Side-chain replacements in a nanobody directed at a putative restriction endonuclease

The target was a putative restriction endonuclease domain-containing protein.

Target sequence: MNERFVHSDSRQPATTQAAEGMPRRIWTVAEIEAIVRAGIIAEDERFELIGGEVVPMLPKGGRHEMVKLELNQHFQRIGPDNLYIAPETTLRLDENSFVEPDFCIFPRSIFPGDLRGYDVLLAIEISDTSLRYDLGRKIGIYGAYGIPEVWVINADTLVTHMHRQLGAAGYGAILEARPEEDVTATRASAISMNLSRLLRPL

Starting nanobody (VHH), numbered sequentially along the chain: QLQLVESGGGLVQAGGSLRLSCTASGSIFSMGWFRQGPGKEREFVAYIIFPRGNTYYADSVKGRFTISRDNAKNTLYLQMNSLKSEDTAVYYCAANPADPDGIERVWGKGTRVTVSS

Co-folded model of the target and the binder:
């Protein structure tokens, strides 16, 4: 017990690293919801279910939070009335997957409780120290469920990768933008950013 | 302006088959079928994402229904096999436009399917 866990007054979930190739039990969204209702996992614990695997959402560093806060204020100023620009909205993908992108852009006609991947126009992820395989799998799942564009913003370098041109093999283009460059969504062209104008110099 | 026209509904005996069609008048990113049974809310049936070709089915229809498309005719099909009385509903076609200026999901008027005992 004590060797695997540290006291956490911040309610941070315990984690482990399983060996590659070790089989894992696949969870369903329904099973996870039942576990939360039973009080086994606290309702305020943050995690995702990705292909049936529970992935904790660890506390983010100050740079991630700064990028998220500045983007949120910016998007609320420029966003058209016919779009939701939703920070941290739970996105149900299937029976074995729900995710919480940092931002999810979708038509206002969609009730947020009914949101599915094929309704999303743009998903934005802000990464500072995320596991690489975790992001790669998550981006692949976004493509499988019909999200036409994904932005991955590195909170440390402020470089943005835009995954675009979704085709049969996944995103056909991965473009890179420096923080000084304008980035504009292809399906929601009112949604644009220039990180160098939004963020303070370090 | 994207428009959708469904056809192929009708009366069929349990265990039978029926094929629904939905023709679109514009560029499509994704299309699917929803249904509304008597006294029930509209529910998801099947969906296809055009760029990747991925298909998704409600659990209640997996293995019995097949969604497919004919790009040349801009037409979506739903092949319904092993029909049950619970499949009785008005079936609606829905599409998300590919046009960057058209972001709203569009609905057809629906086609009625009745599955008799």
């Amino acid at each position: 017990m004590n060797e695997r866990f540290v006291h956490s007054d911040s309610r941070q979930p315990a984690t482990t690293q399983a060996a590659e190739g070790m089989p894992r039990r696949i969870w369903t969204v329904a099973e996870i919801e039942a576990i939360v209702r039973a009080g086994i996992i606290a309702e305020d614990e943050r995690f995702e279910l990705i292909g049936g695997e529970v992935v904790p959402m660890l506390p983010k560093g100050g740079r991630h939070e700064m990028v998220k806060l500045e983007l949120n204020q910016h998007f609320q100023r420029i966003g058209p009335d016919n779009l939701y620009i939703a920070p941290e909205t739970t996105l149900r993908l299937d029976e074995n997957s729900f995710v919480e992108p940092d931002f999810c852009i979708f038509p206002r006609s969609i009730f947020p409780g009914d949101l599915r991947g094929y309704d999303v126009l743009l998903a934005i992820e802000i990464s500072d120290t995320s596991l690489r395989y975790d992001l790669g799998r998550k981006i692949g799942i976004y493509g499988a469920y019909g999200i036409p564009e994904v932005w991955v913003i590195n909170a440390d370098t402020l470089v943005t990768h835009m995954h675009r041109q979704l085709g049969a093999a996944g995103y056909g283009a991965i473009l890179e933008a420096r923080p000084e460059e304008d980035v504009t969504a292809t399906r929601a062209s009112a949604i644009s950013m220039n990180l160098s104008r939004l963020l303070r110099p370090l | 302006q994207l428009q959708l026209v469904e056809s192929g509904g009708g009366l069929v005996q349990a265990g039978g088959s029926l094929r629904l069609s939905c023709t679109a008048s514009g560029s499509i990113f994704s299309m699917g079928w929803f249904r509304q049974g008597p006294g029930k809310e509209r529910e998801f049936v099947a969906y296809i994402i055009f760029p990747r070709g991925n298909t998704y089915y409600a659990d209640s229809v997996k293995g019995r229904f097949t969604i497919s498309r004919d790009n040349a005719k801009n037409t979506l099909y739903l092949q319904m096999n092993s029909l049950k009385s619970e499949d009785t509903a008005v079936y609606y076609c829905a599409a998300n436009p590919a046009d960057p200026d058209g972001i709203e999901r569009v609905w057809g008027k629906g086609t009625r399917v009745t599955v008799s005992s």

All structures and effects on binding were predicted by computation, and none was measured.

1. The starting nanobody served as the first template, the design on which variants were built and against which they were judged. P51R replaced a binder proline that lay against target Leu166 and Gly167 and shared a main-chain hydrogen bond with Ala168. The predicted effect on binding was strongly unfavorable. No reliable complex emerged, perhaps because a long, flexible arginine could not preserve the close backbone pairing that proline allowed.

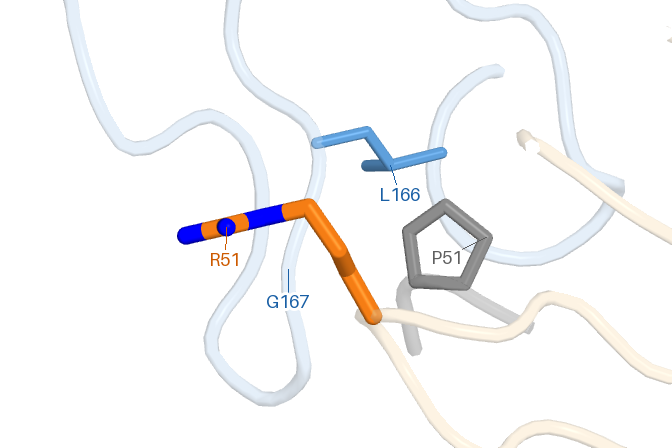
P51R beside target Leu166 and Gly167, with the old side chain in gray, the new one in orange and target residues in blue. The close-ups each come from a single predicted structure, whose polar contacts are dashed; a bond that most other predictions lack is treated as absent in the text.

2. I49Y put an aromatic ring in place of an isoleucine that touched target Tyr145 and Gly146. Were the binder to adopt it, the expected result would be a large loss of binding. The variant could not be placed with confidence, which suggested too little room for tyrosine against this stretch of the target.

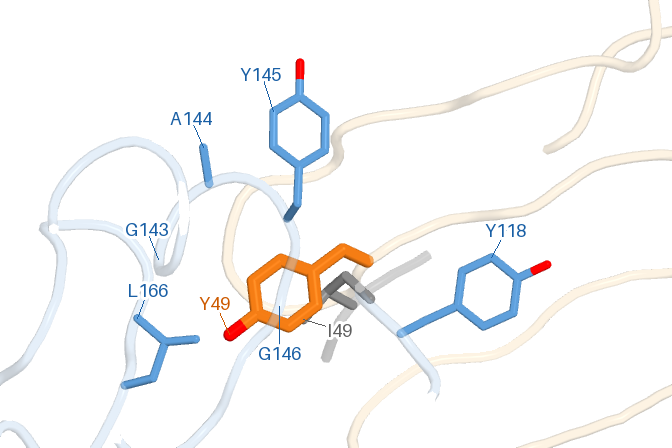
I49Y near target Tyr118, Ala144, Tyr145 and Gly146.

3. R52F replaced an arginine that reached across target Gly143, Ala144, Leu166, Gly167, Ala168 and Gly170. Binding was predicted to fall steeply, and the bound arrangement became uncertain. A surface so rich in glycine and alanine offers largely backbone, which a rigid, nonpolar ring may have fitted poorly.

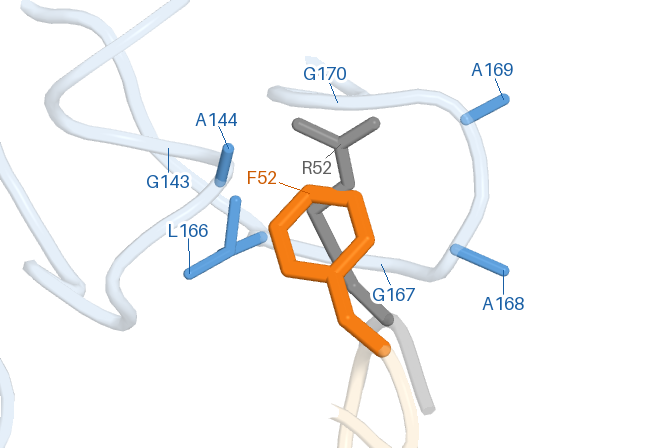
R52F with target Gly143, Ala144 and the loop from Leu166 to Gly170.

4. S30T and I49M were made together. Binder Ser30 had only grazed target Tyr118, while Ile49 rested on target Tyr145 and Gly146. Compared with the template, the variant was predicted to be a much weaker binder. It gave no dependable structure, and neither replacement was tested alone, although a preference for compact, branched isoleucine at position 49 would also fit the I49Y result.

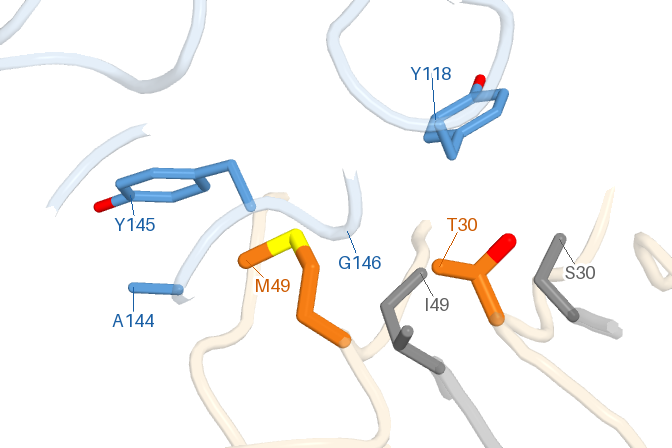
S30T and I49M near target Tyr118, Tyr145 and Gly146.

5. S30Y and Y47V altered two binder neighbors of target Tyr118, which Ser30 brushed and Tyr47 packed against. The pair was computed to be unfavorable for binding. With no trustworthy model of the complex, the cause remained open, but a ring added at position 30 apparently did not substitute for the one removed at 47.

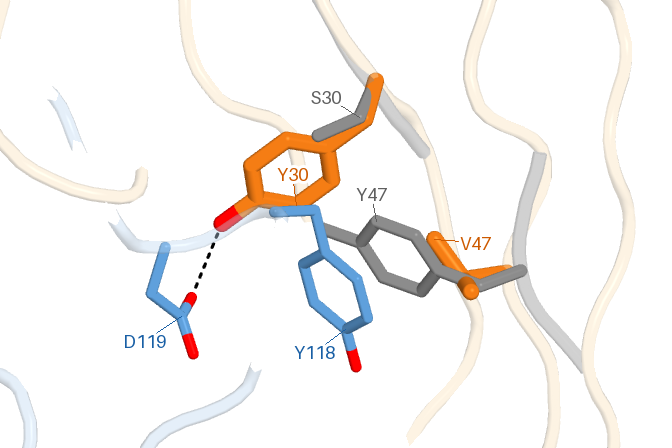
S30Y and Y47V beside target Tyr118 and Asp119.

6. P97S and E104T changed a proline whose backbone was hydrogen-bonded to target Arg187 and a glutamate hydrogen-bonded to target Ser109. Taking on both would, by prediction, cost the binder much of its affinity. The new contacts could not be established. Serine may have loosened the binder loop, or the shorter threonine may have failed to reach Ser109.

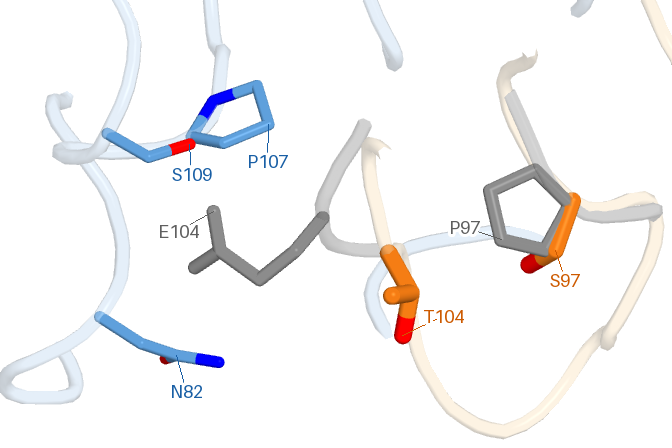
P97S and E104T, shown with target Asn82, Pro107 and Ser109.

7. N54F replaced an asparagine lying against target Ala144, and P97D replaced the proline whose main chain engaged target Arg187. Binding was expected to drop sharply, and no well-defined complex was obtained. Crowding by the phenyl ring was one possible cause. Loss of the conformational restraint of proline, shared with variant 6, was another.

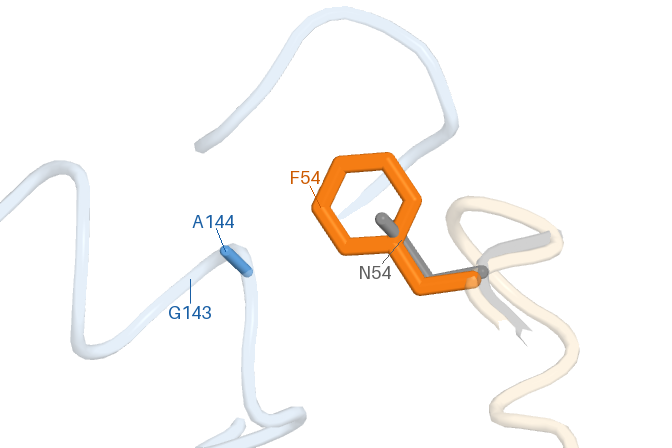
N54F next to target Gly143 and Ala144.

8. P100Q was combined with E104L. Binder Pro100 had made glancing contact with target Thr186 and Arg187, and Glu104 held the hydrogen bond to target Ser109. Relative to the template, this was modelled as a far weaker binder, with no settled position on the target. A leucine side chain cannot form hydrogen bonds, which offered a plausible explanation, though a contribution from P100Q could not be excluded.

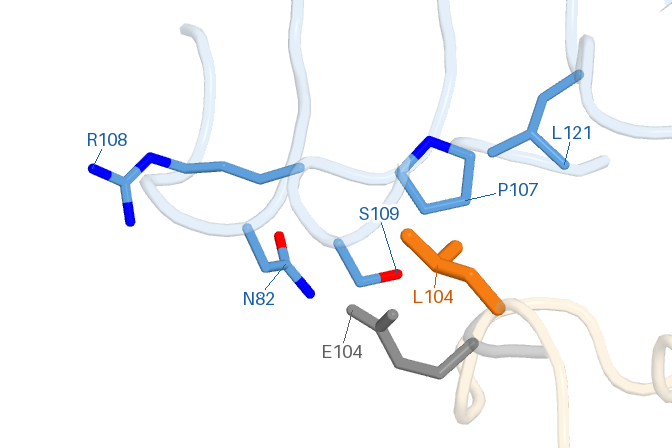
E104L, overlaid on the template's pose, near target Asn82, Pro107, Ser109 and Leu121.

9. I103Y and R105H changed an isoleucine nestled among target Leu83, Pro107 and Leu121 and an arginine that formed a salt bridge with target Asp119. The computed effect was highly unfavorable, and the geometry was too uncertain to interpret. Tyrosine may have been too bulky for the nonpolar patch, while histidine, short and mostly uncharged at neutral pH, would be unlikely to maintain the ion pair.

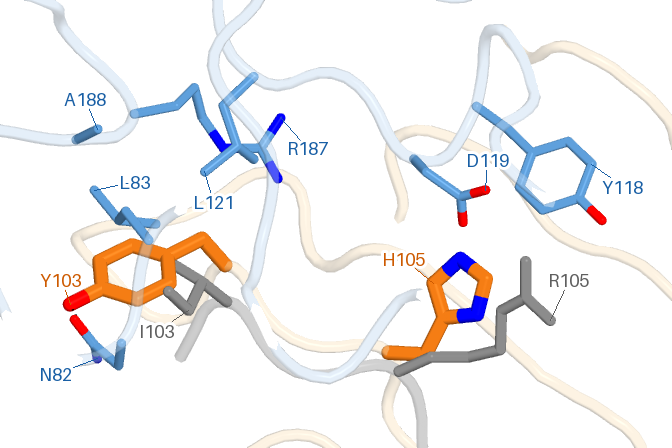
I103Y and R105H among target Leu83, Tyr118, Asp119, Leu121 and Arg187.

10. R105F altered only the arginine paired with target Asp119. Were the binder to carry this replacement, a severe loss of binding would be expected. No credible bound structure was found. Since phenylalanine offers a carboxylate neither a positive charge nor a conventional hydrogen bond, the result pointed to a need for the salt bridge.

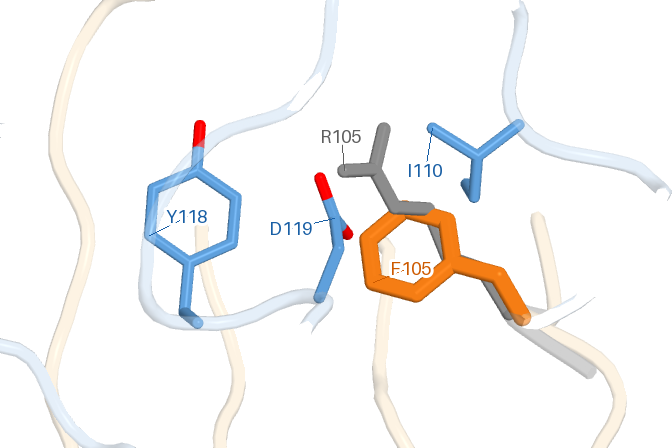
R105F, superimposed on the template's pose, with target Ile110, Tyr118 and Asp119.

11. Y47S and R52I shortened the tyrosine that touched target Tyr118 and the arginine that spanned target Gly143, Ala144 and the loop around Gly167. Binding was predicted to hold at about the same level, and the template was retained. Binder Ser47 still met Tyr118, now joined by Ser30 and Ile49. Ile52 kept contact with target Ala144 and Leu166 through Ala168, but not Gly143 or Gly170. Binder Asn54 traded packing on target Ala144 for a hydrogen bond to its backbone, and Pro51 lost touch with target Leu166. Gains and losses may have cancelled; at least in this combination, position 52 needed no charge.

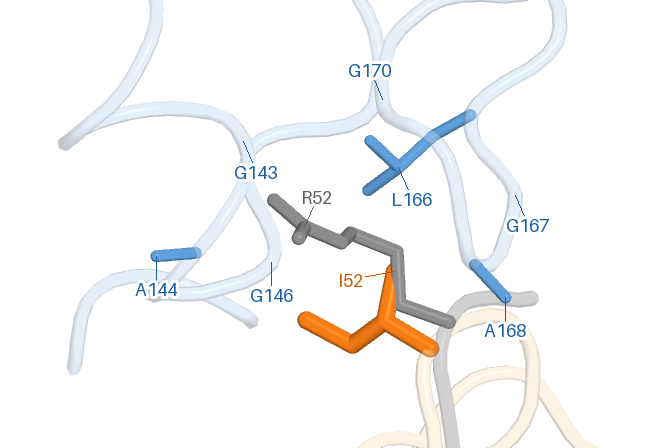
R52I against target Ala144, Leu166, Gly167 and Ala168.

12. N96R and R105K replaced an asparagine hydrogen-bonded to the backbone of target Tyr118 and the arginine paired with target Asp119. Against the template, the variant was predicted to be the stronger binder, and it became the new template. Arg96 preserved the hydrogen bond and added a salt bridge to Asp119, while Lys105 maintained the existing one. Hydrogen bonds also appeared between binder Arg52 and the target Ala168 backbone, and between the binder Ala98 backbone and target Arg187, while Ile103 reached target Asn82. A second cation at Asp119 was a likely benefit, although the two replacements were not separated.

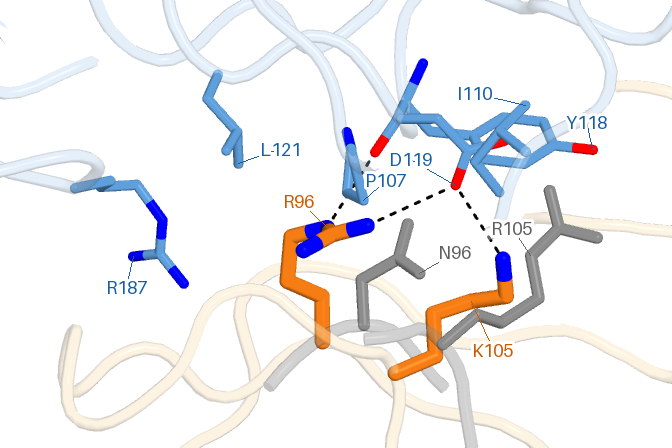
N96R and R105K around target Tyr118 and Asp119.

13. P100Y exchanged the binder proline at the fringe of target Thr186 and Arg187 for tyrosine. The prediction for binding was favorable, and the variant was carried forward as the template. Tyr100 merely skimmed Arg187, so the contacts did not explain the gain.

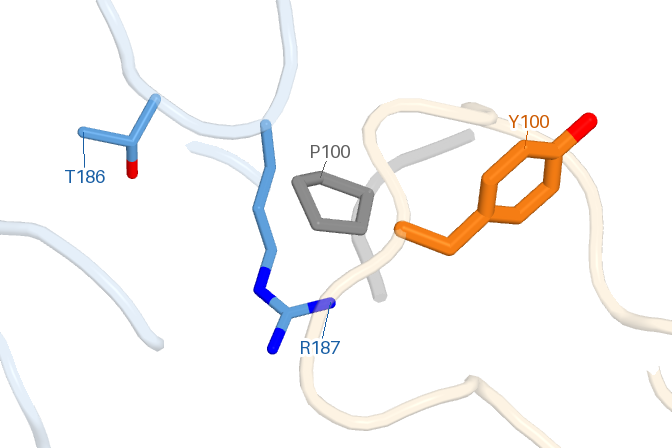
P100Y near target Thr186 and Arg187.

14. R96Y replaced the arginine that engaged target Asp119 and the Tyr118 backbone, while Y100P restored proline where tyrosine had lightly touched target Arg187. Adopting both would, by prediction, improve binding, and this variant became the template. Tyr96 packed against Tyr118 and Asp119 and hydrogen-bonded to the latter. Pro100 now rested on Arg187, which also gained a hydrogen bond to the binder Gly102 backbone. Binder Tyr56 left target Tyr118 and moved its hydrogen bond from the backbone of Tyr145 to that of Ala144, and binder Ile103 lost contact with target Pro107. Aromatic packing with a hydrogen bond may have outweighed the second salt bridge, though R96Y was not examined alone.

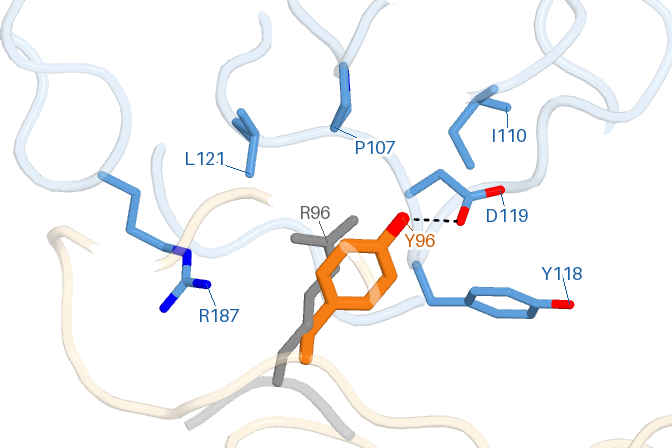
R96Y with target Tyr118, Asp119, Leu121 and Arg187.

15. R52K replaced the arginine that now lay along target Ala144, Leu166, Gly167 and Ala168 and hydrogen-bonded to the Ala168 backbone. Binding was computed to fall greatly. Lys52 retained only packing against Ala168, so positive charge evidently did not suffice. Taken with the phenylalanine and isoleucine variants, this suggested that a close fit across the whole patch mattered more.

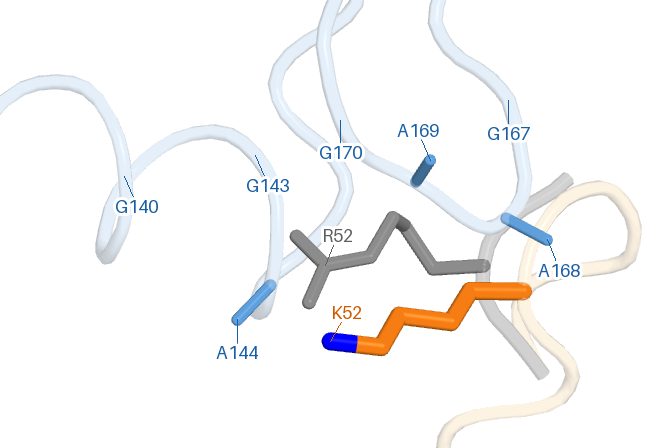
R52K near target Gly143, Ala144, Gly167 and Ala168.

16. G102Q added a side chain to a glycine whose backbone was hydrogen-bonded to target Arg187. The variant was expected to bind more strongly than the template, and took its place. Gln102 lost that hydrogen bond and scarcely met Arg187, but neighboring Ile103 now packed against the arginine. Binder Phe44 also lost a contact with target Arg116. A small adjustment of the binder loop may have helped, but the contacts gave no clear explanation.

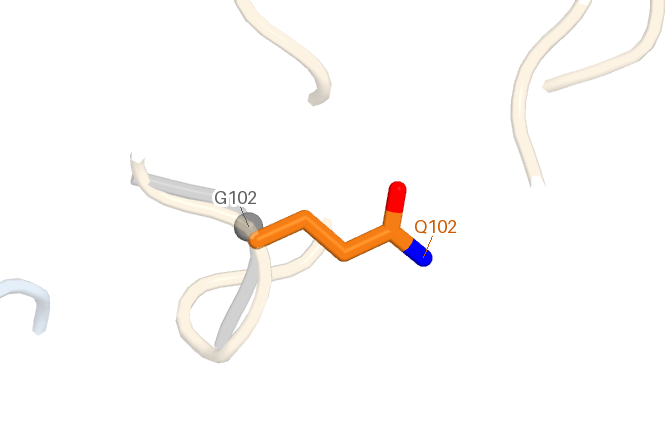
G102Q, with no target residue near enough to be drawn.

17. E104Q and K105S neutralized the glutamate hydrogen-bonded to target Ser109 and the lysine paired with target Asp119. The modelled effect on binding was very unfavorable, and no reliable complex was obtained. Loss of the salt bridge was the likelier cause, given the result for R105F, although E104Q may have contributed.

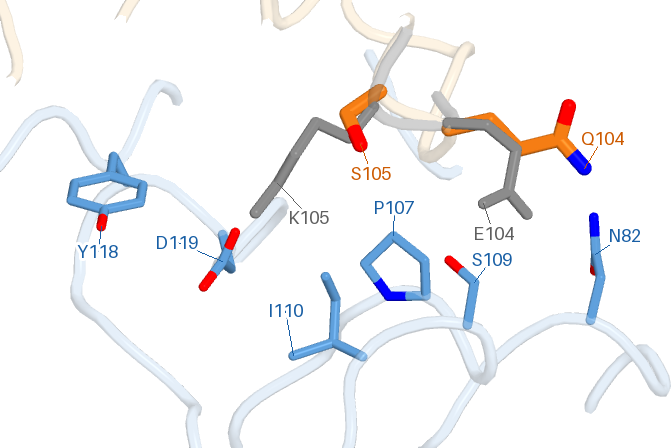
E104Q and K105S, laid onto the template's pose, with target Ser109, Ile110, Tyr118 and Asp119.

The best design overall was variant 16, which differed from the starting nanobody by N96Y, G102Q and R105K. It was predicted to bind far better than the start, and its interface was modelled with confidence.

Final sequence: QLQLVESGGGLVQAGGSLRLSCTASGSIFSMGWFRQGPGKEREFVAYIIFPRGNTYYADSVKGRFTISRDNAKNTLYLQMNSLKSEDTAVYYCAAYPADPDQIEKVWGKGTRVTVSS

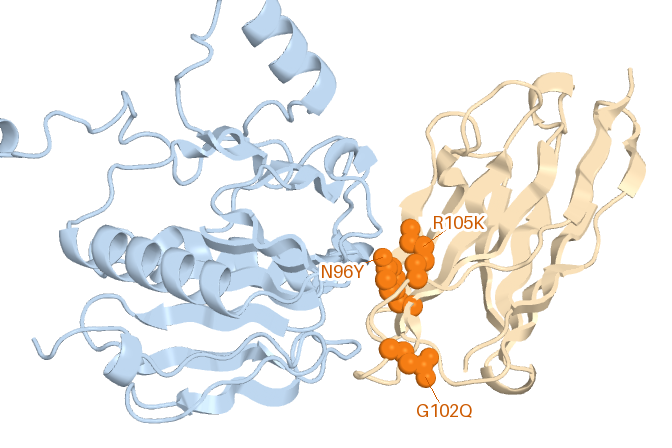
The final complex, with the target in pale blue, the binder in pale orange and the side chains that differ from the start as orange spheres.

The predictions favored a binder that met target Asp119 with a cation, lysine or arginine, at position 105. In the best design, binder Tyr96 added a hydrogen bond to that aspartate and joined Tyr47 against target Tyr118. Nearby, the favored arrangement had aliphatic Ile103 on target Leu121 and Arg187, Glu104 hydrogen-bonded to target Ser109, and the backbone of Pro97 and Ala98 holding target Arg187. Binder positions 100 and 102, at the edge of this contact, had room for larger side chains.

Along target residues 144 to 148 and 166 to 168, the predictions favored close shape matching by binder Phe29, Ile49, Pro51, Arg52 and Tyr56, the last three forming hydrogen bonds to the target backbone. They argued against tyrosine at binder position 49, arginine at 51, phenylalanine or lysine at 52, and an uncharged residue at 105. On the weaker evidence of paired replacements, they also favored leaving binder Pro97, Ile103 and Glu104 intact.